# Substitutions in a minibinder against a bacterial thioesterase domain-containing protein

The target is a bacterial thioesterase domain-containing protein, or possibly one domain of it: MPFCEVLGLTVVEASAEKVVATVEWAEERTTVFGGLHGGYVMAVADSTGALCAARNLPEGAGTSTIESKTNFLRPITEGTATVTSRPVHVGRTTIVVQTEVVRDDGKTVAITTQTQIVFPNLT

The starting design is a 68-residue minibinder: GNLSEGARVLASAEYPFPKDSKHIPTLRKWAEEVNANDDEDDQFLRASLVFDPSSDRWWLTVALLENQ

Folding the sequences together gives this model.
């Protein structure tokens, strides 16, 4: 996935029940306050969440994000962010995934909830 | 209740397809199934598939409705 490489996202594990990935703090990914940019955090959460949704799709089905909401709780100004996505609803037409972004001290940076449409096989 | 009169659209997305896309019959059937979905444990989606002469494309619109 080209965008995952652009984000610097490293997948540690992936299953229908959970996807875990990491990203590193880097100066080019920050705001003027030194924390990771909110848009970068949103992109990382969205990508990890979409991977999780994909692990829950029927064979050949596609998916697309129709909504996403992120609550930013704390900044991350150094080190590694651990990004964990889990499905909270797996339906016929939608999958809802919740993602937590956690810093090295175990405190939560952000929580994202996203709704994925389940499309039929279009290949 | 099972009716959602005045339900708000929480989010929507539009997806274009070529005029001659081989997927139109599949998408039409999918949209019908989405609109007919009465599963109480599922979310409320609505879908429409409309050909737009001005863009010479099919447009699939999907809306997520507020739960009641």
């Amino acid at each position: 996935m080209p965008f995952c490489e652009v984000l610097g996202l490293t997948v540690v594990e992936a299953s229908a029940e959970k996807v875990v990935a990491t990203v590193e703090w880097a100066e080019e990914r920050t705001t003027v306050f030194g924390g990771l940019h909110g848009g970068y955090v949103m992109a990382v959460a969205d990508s990890t969440g979409a991977l999780c949704a994909a692990r829950n799709l029927p064979e050949g089905a596609g998916t697309s994000t129709i909504e996403s909401k992120t609550n930013f709780l704390r900044p991350i100004t150094e080190g590694t962010a651990t990004v964990t996505s889990r499905p909270v609803h797996v339906g016929r037409t939608t999958i809802v995934v919740q993602t937590e972004v956690v810093r090295d001290d175990g405190k939560t940076v952000a929580i994202t909830t996203q709704t994925q449409i389940v499309f039929p096989n279009l290949t | 209740g099972n009716l959602s009169e005045g339900a708000r659209v929480l989010a929507s997305a539009e997806y274009p397809f070529p005029k001659d896309s081989k997927h139109i019959p599949t998408l039409r059937k999918w949209a019908e199934e989405v609109n007919a979905n009465d599963d109480e444990d599922d979310q409320f989606l609505r879908a429409s598939l409309v050909f737009d002469p001005s863009s010479d494309r099919w447009w699939l619109t999907v809306a997520l409705l507020e739960n009641q």

The target site includes the strand residues S64 to E67, T94, T115 and I117 to F119, flanked by a loop carrying R92 and T93 and by the tail from P120 onward. At the start, the binder's strands place A11, Y15, V62 and L64 against the target's strands. Its first helix sets W30 against target I117, F119 and P120, and lays H23, T26 and L27 along the tail.

Every structure and binding outcome here is computed rather than measured.

## Mutant 1: Y15F

Problem: Binder Y15, in the first strand, hydrogen-bonds to target S64 and rests against S64, I117 and F119. Does Y15F show enhanced predicted affinity over the starting design?

Solution: No, it is comparable, and the starting design stays. F15 touches the same residues without the hydrogen bond, and binder Q43 loses contact with target H89. The ring seems to matter more than its hydroxyl.

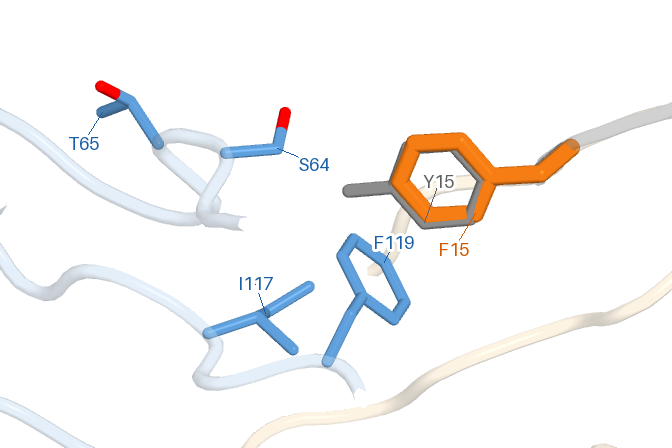
Y15F beside target S64, T65, I117 and F119, with the old side chain in gray, the new one in orange and target residues in blue. Each close-up shows one of several predicted models, with close polar atoms joined by dashes; the description keeps to bonds found in a majority of the models.

## Mutant 2: A13R

Problem: Binder A13, in the first strand, only grazes target I66. Is A13R predicted to be beneficial, detrimental or neutral?

Solution: Beneficial, and this becomes the best design so far. R13 hydrogen-bonds to target S64 and the backbone of T65. Binder L45 and L64 gain contacts with target I117 and I66 respectively, while binder D42 loses its hydrogen bonds to target H89 and R92, and binder Q43 leaves H89. Arginine probably helps by reaching polar groups that alanine cannot engage.

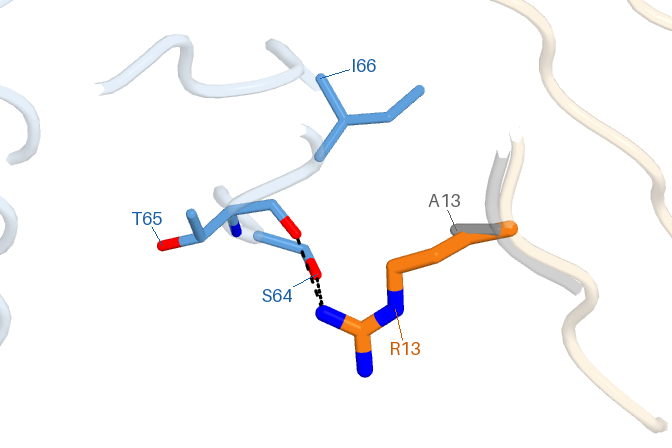
A13R beside target S64, T65 and I66.

## Mutant 3: A11M

Problem: Binder A11, in the first strand, sits against target I66. Does A11M gain or lose predicted affinity compared with the best design so far?

Solution: It loses a great deal, so A11 stays. M11 touches target E67 instead of I66, and binder Y15 loses target I117. The likely reason is that a methyl group fits against I66, whereas a longer chain must turn aside and disturbs nearby packing.

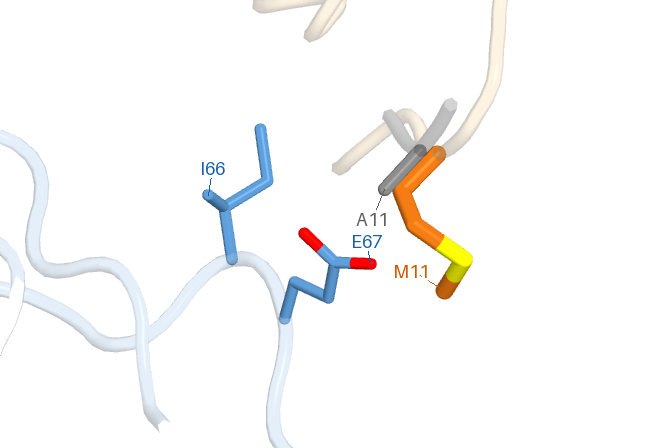
A11M beside target I66 and E67.

## Mutant 4: Y15F

Problem: With R13 now present, binder Y15 still hydrogen-bonds to target S64 and contacts S64, I117 and F119. Where does the prediction place Y15F this time: stronger binder, weaker binder or no change?

Solution: Stronger binder, and F15 is carried forward with R13. The ring keeps its neighbors but gives up the hydrogen bond. Binder R13 also loses its bond to target S64, and binder L45 loses target I117. These losses do not explain the gain, but the different result for the same substitution suggests that its value depends on residue 13.

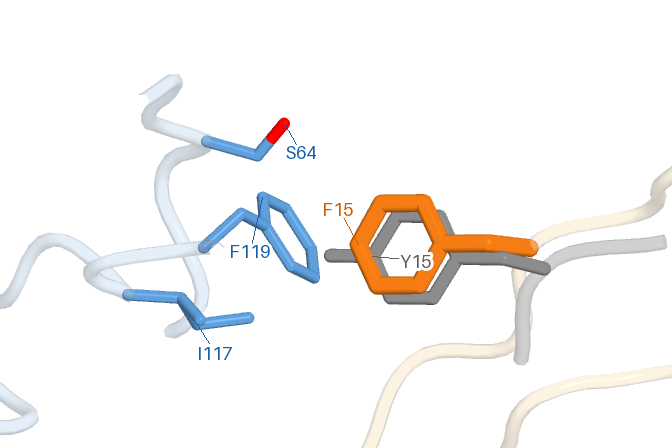
Y15F beside target S64, I117 and F119.

## Mutant 5: R13F+F15V

Problem: Binder R13 hydrogen-bonds to the backbone of target T65, and binder F15 covers target S64, I117 and F119. Does R13F+F15V do anything to predicted binding?

Solution: Yes, it weakens it severely, and the pair is dropped. The binder cannot be placed reliably on the target, so there are no new contacts to interpret. Losing a hydrogen-bond donor and shrinking residue 15 could both hurt, and their effects cannot be separated here.

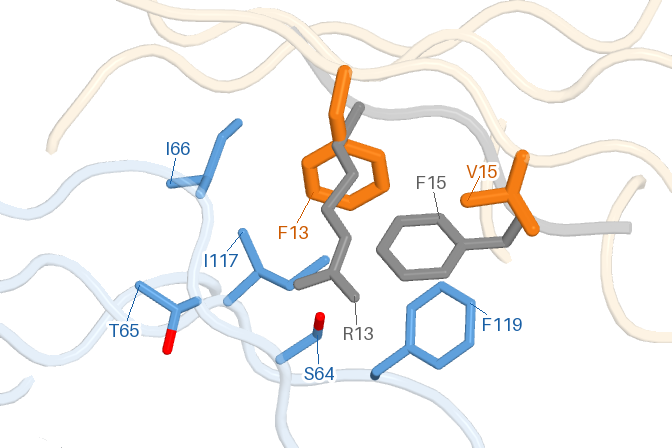
R13F+F15V beside target S64, T65, I66, I117 and F119.

## Mutant 6: A63K

Problem: Binder A63, in the third strand, makes only marginal contact with target I66. Does A63K enhance predicted affinity?

Solution: No, it is comparable, and A63 stays. K63 still only brushes I66, which may be why a long, charged side chain is tolerated. A salt bridge appears between binder D39 and target R92 without evident benefit.

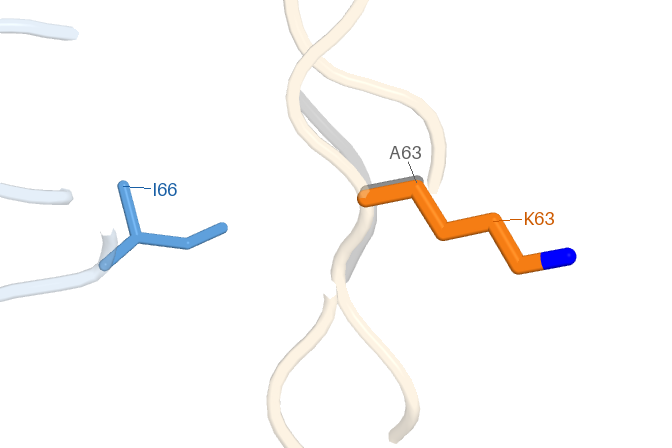
A63K beside target I66.

## Mutant 7: A7E+R13L

Problem: In the binder's first strand, A7 has no lasting target contact, while R13 bonds to the backbone of target T65. Which label fits the prediction for A7E+R13L: beneficial, detrimental or neutral?

Solution: Strongly detrimental, so neither is kept. E7 does not engage the target, and L13 leans on target I66 but cannot replace the hydrogen bond. Binder F15, T26 and V62 lose target S64, L122 and I66 respectively, although binder D42 bonds to target H89. Losing arginine is the likelier cause, but A7E may contribute.

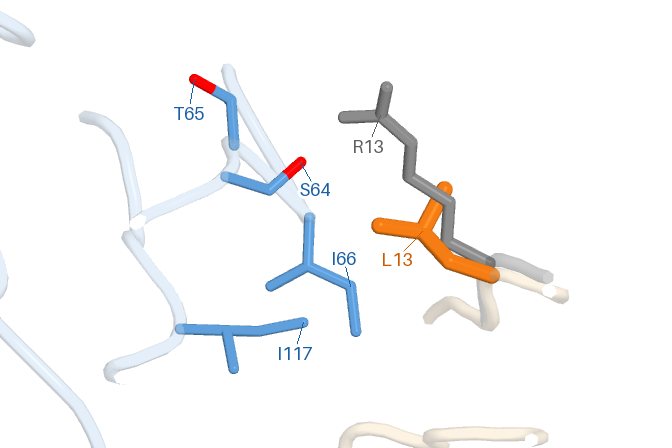
R13L beside target S64, T65, I66 and I117.

## Mutant 8: L10H+H23L

Problem: Binder L10, in the first strand, skims target E67. Binder H23, in the helix, rests on target L122 and hydrogen-bonds to its backbone. Is L10H+H23L expected to gain or lose affinity?

Solution: It loses predicted affinity and is set aside. H10 contacts and hydrogen-bonds to target E67. L23 still touches target L122 but lacks the backbone bond, and binder T26 and L27 both lose L122. A looser hold on the tail plausibly outweighs the new bond, though neither substitution is isolated.

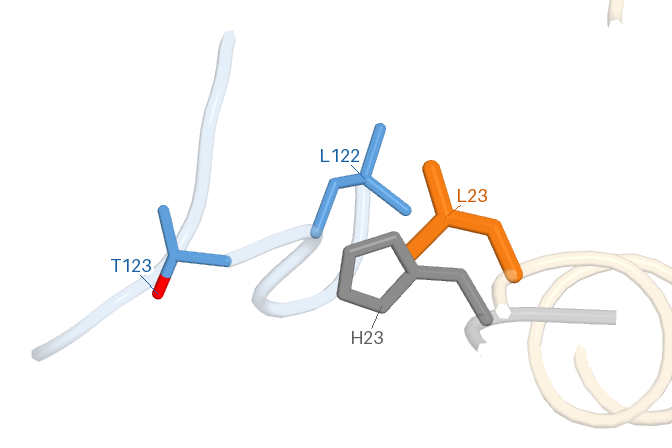
H23L beside target L122 and T123.

## Mutant 9: V62L

Problem: Binder V62, in the third strand, nestles against target I66 and I117. Is V62L modelled as a stronger binder, a weaker binder or no change?

Solution: A weaker binder, so V62 stays. L62 touches target I117 and F119 but leaves I66, and binder W30 loses target I117. Leucine is just one carbon larger, yet its longer reach appears to crowd a closely fitted hydrophobic cluster.

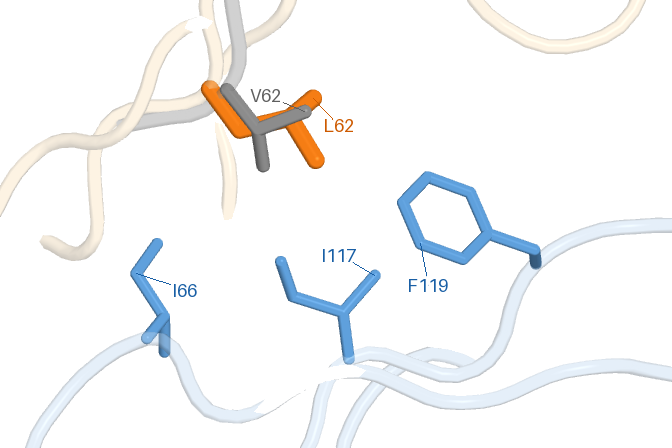
V62L beside target I66, I117 and F119.

## Mutant 10: R13Y

Problem: Binder R13 donates a hydrogen bond to the backbone of target T65. Does R13Y affect predicted binding at all?

Solution: Yes, it weakens it greatly, and R13 stays. No trustworthy bound arrangement emerges, so contacts cannot supply a reason. Tyrosine can donate a hydrogen bond too, but its rigid ring may not fit where flexible arginine does. That would agree with the result for the pair containing R13F.

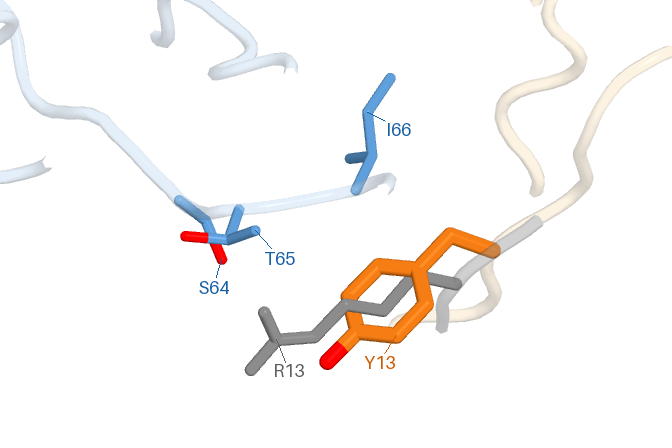
R13Y beside target S64, T65 and I66.

## Mutant 11: A36G

Problem: Binder A36, at the end of the first helix, makes no persistent contact with the target. Does A36G show higher predicted affinity than the best design so far?

Solution: No, it is comparable, and A36 stays. G36 is likewise out of contact. Glycine often destabilizes helices, but it presumably costs little at a helix end away from the interface.

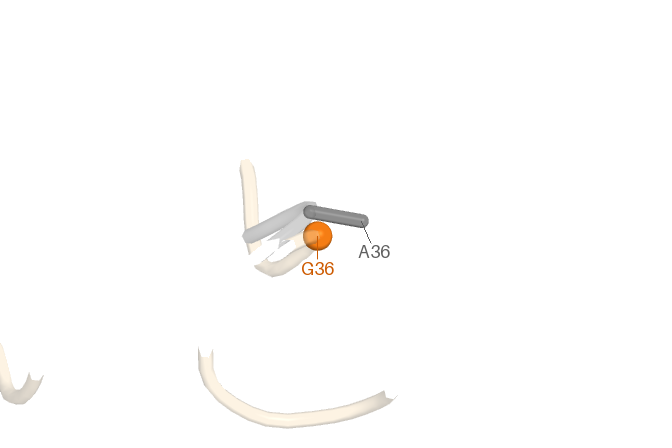
A36G, with no target residue near enough to be drawn.

## Mutant 12: W30F+E33Y

Problem: In the binder's helix, W30 spans target I117, F119 and P120, while E33 just reaches target R92. Is the computed effect of W30F+E33Y beneficial, detrimental or neutral?

Solution: Detrimental by a wide margin, and both are discarded. F30 keeps target F119 and P120 but loses I117, while Y33 lies against target R92 and hydrogen-bonds to it. The smaller ring at 30 probably leaves part of the hydrophobic patch uncovered, although Y33 could share the blame.

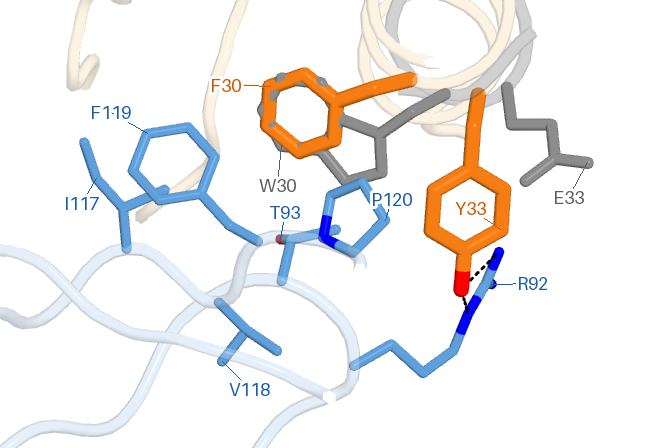
W30F+E33Y beside target R92, I117, F119 and P120.

## Mutant 13: H23M

Problem: Binder H23 contacts target L122 and hydrogen-bonds to its backbone. Does H23M gain or lose modelled affinity?

Solution: It loses heavily and is not kept. M23 touches L122 without the bond, and binder T26 and L27 again lose that target residue, though binder R13 gains contact with target I66. This single substitution echoes the pattern seen with L23, suggesting that a polar bond from position 23 holds the tail against the helix.

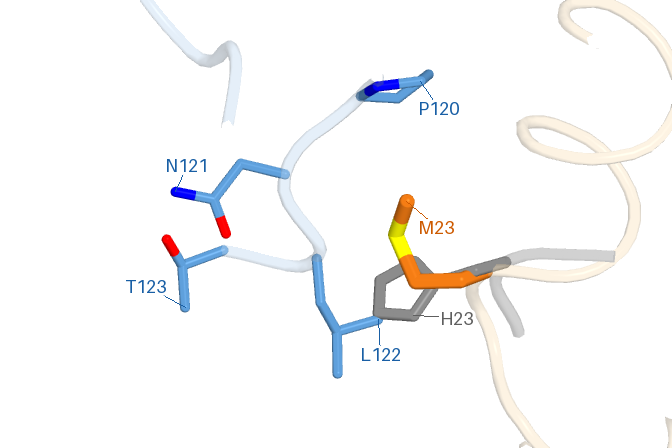
H23M beside target P120, N121, L122 and T123.

## Mutant 14: A63F+L64E

Problem: In the binder's third strand, A63 grazes target I66, and L64 lies against target I66, E67 and T115. Which prediction fits A63F+L64E: stronger binder, weaker binder or no change?

Solution: Weaker binder, so the pair is dropped. F63 remains peripheral, while E64 gives up leucine's contacts and brings a negative charge close to target E67. Repulsion and lost packing are plausible causes, though L64E is not tested alone. New hydrogen bonds from binder D41 to target H89, and from binder D42 to target R92 and T93, do not compensate.

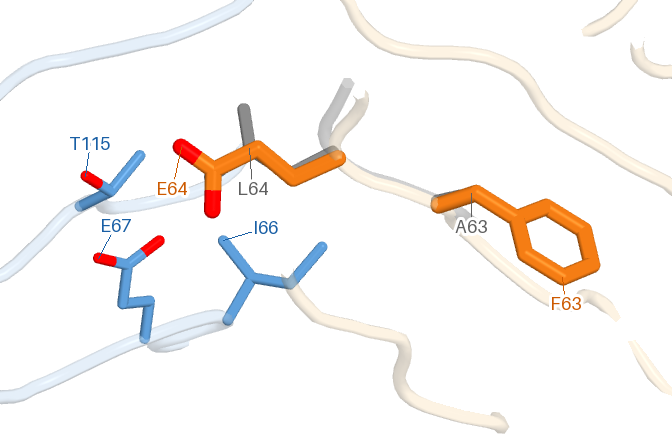
A63F+L64E beside target I66, E67 and T115.

## Mutant 15: F15D

Problem: Binder F15 lies over target S64, I117 and F119. Does F15D make any difference to predicted binding?

Solution: Yes, it weakens it sharply, and F15 stays. D15 holds no stable contact, probably because a short, charged side chain suits this largely hydrophobic patch poorly. Binder D41 and D42 gain contacts around target H89, G91 and R92, which again fail to make up the loss.

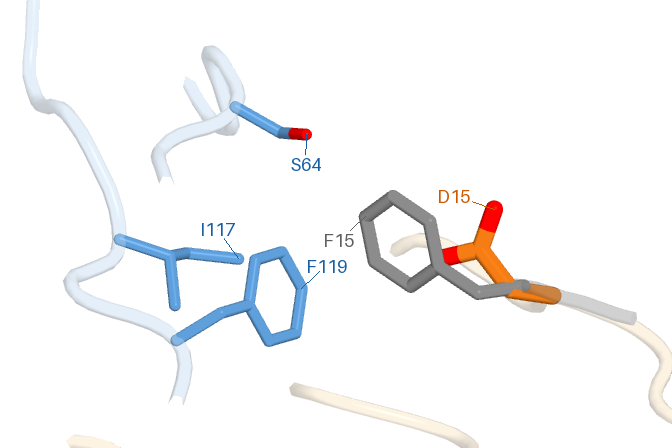
F15D beside target S64, I117 and F119.

## Mutant 16: N37Q

Problem: Binder N37, in a loop, only brushes target R92 in the best design so far. Is N37Q predicted to enhance affinity?

Solution: No, it is comparable, and N37 stays. The longer Q37 does hydrogen-bond to R92. A bond between flexible loop side chains may be worth little because water competes for both partners.

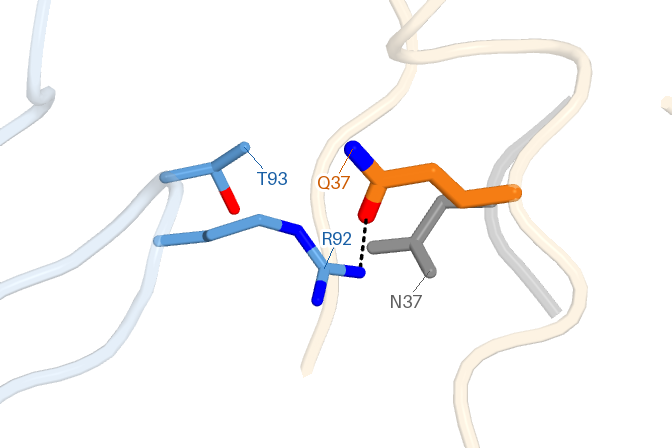
N37Q beside target R92 and T93.

## Mutant 17: H23D+Q43R

Problem: Binder H23 touches target L122 and bonds to its backbone, while binder Q43, in the second strand, now has no consistent target contact. Is H23D+Q43R predicted to be beneficial, detrimental or neutral?

Solution: Beneficial, and both are carried forward. D23 stays against target L122 and hydrogen-bonds to the backbone and side chain of T123. R43 forms a salt bridge with target E67, and binder R13 gains contact with target I66. The polar hold on the tail and the charge pairing could each help, so neither substitution gets sole credit.

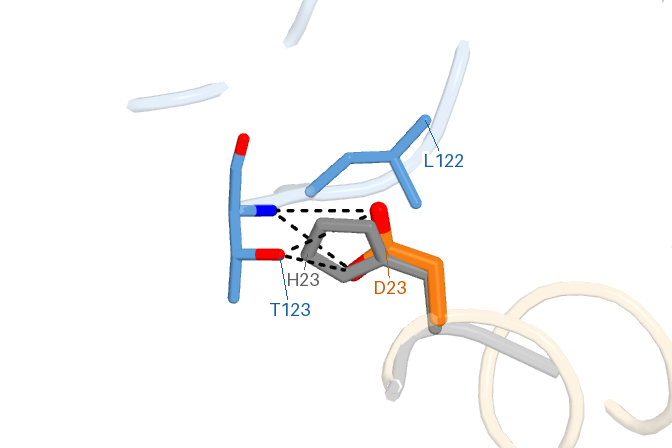
H23D beside target L122 and T123.

## A13R+Y15F+H23D+Q43R

The best design overall carries these four substitutions. It is predicted to bind far better than the start, and its interface is modelled with confidence.

Its sequence is: GNLSEGARVLASREFPFPKDSKDIPTLRKWAEEVNANDDEDDRFLRASLVFDPSSDRWWLTVALLENQ

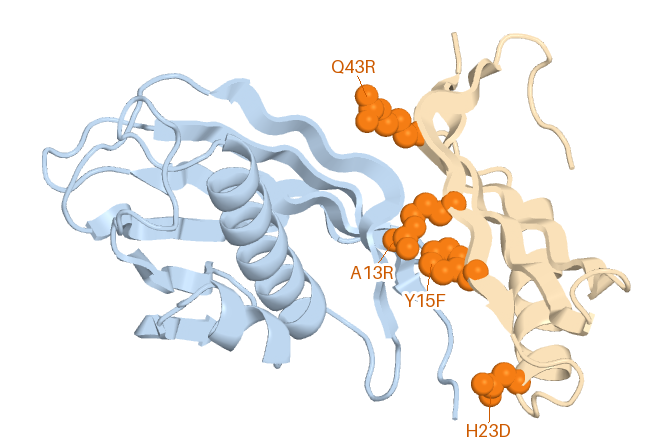
The whole final complex, with the target in pale blue, the binder in pale orange and the side chains of A13R+Y15F+H23D+Q43R as orange spheres.

## What this target wants from a binder

The predictions favor a closely fitted hydrophobic center over target I66, I117 and F119. On the binder, that means a small alanine at 11, an aromatic ring at 15 (phenylalanine when R13 is present) and valine at 62. Tryptophan at 30 and leucine at 64 also appear important, although that evidence comes from paired substitutions.

Around this center, they favor well-placed polar side chains. Arginine at binder 13 reaches the backbone of target T65, and a hydrogen-bonding residue at binder 23 engages the target's tail, supported by binder F17, T26 and L27. The preferred combination pairs binder D23 with binder R43, which faces target E67.

They argue against extra bulk at binder 11 or 62, aromatic residues and probably leucine at 13, aspartate at 15, nonpolar residues at 23, and probably a negative charge beside target E67. Added contacts around target H89 to T93 bring no clear predicted gain, and do not offset damage to the hydrophobic center.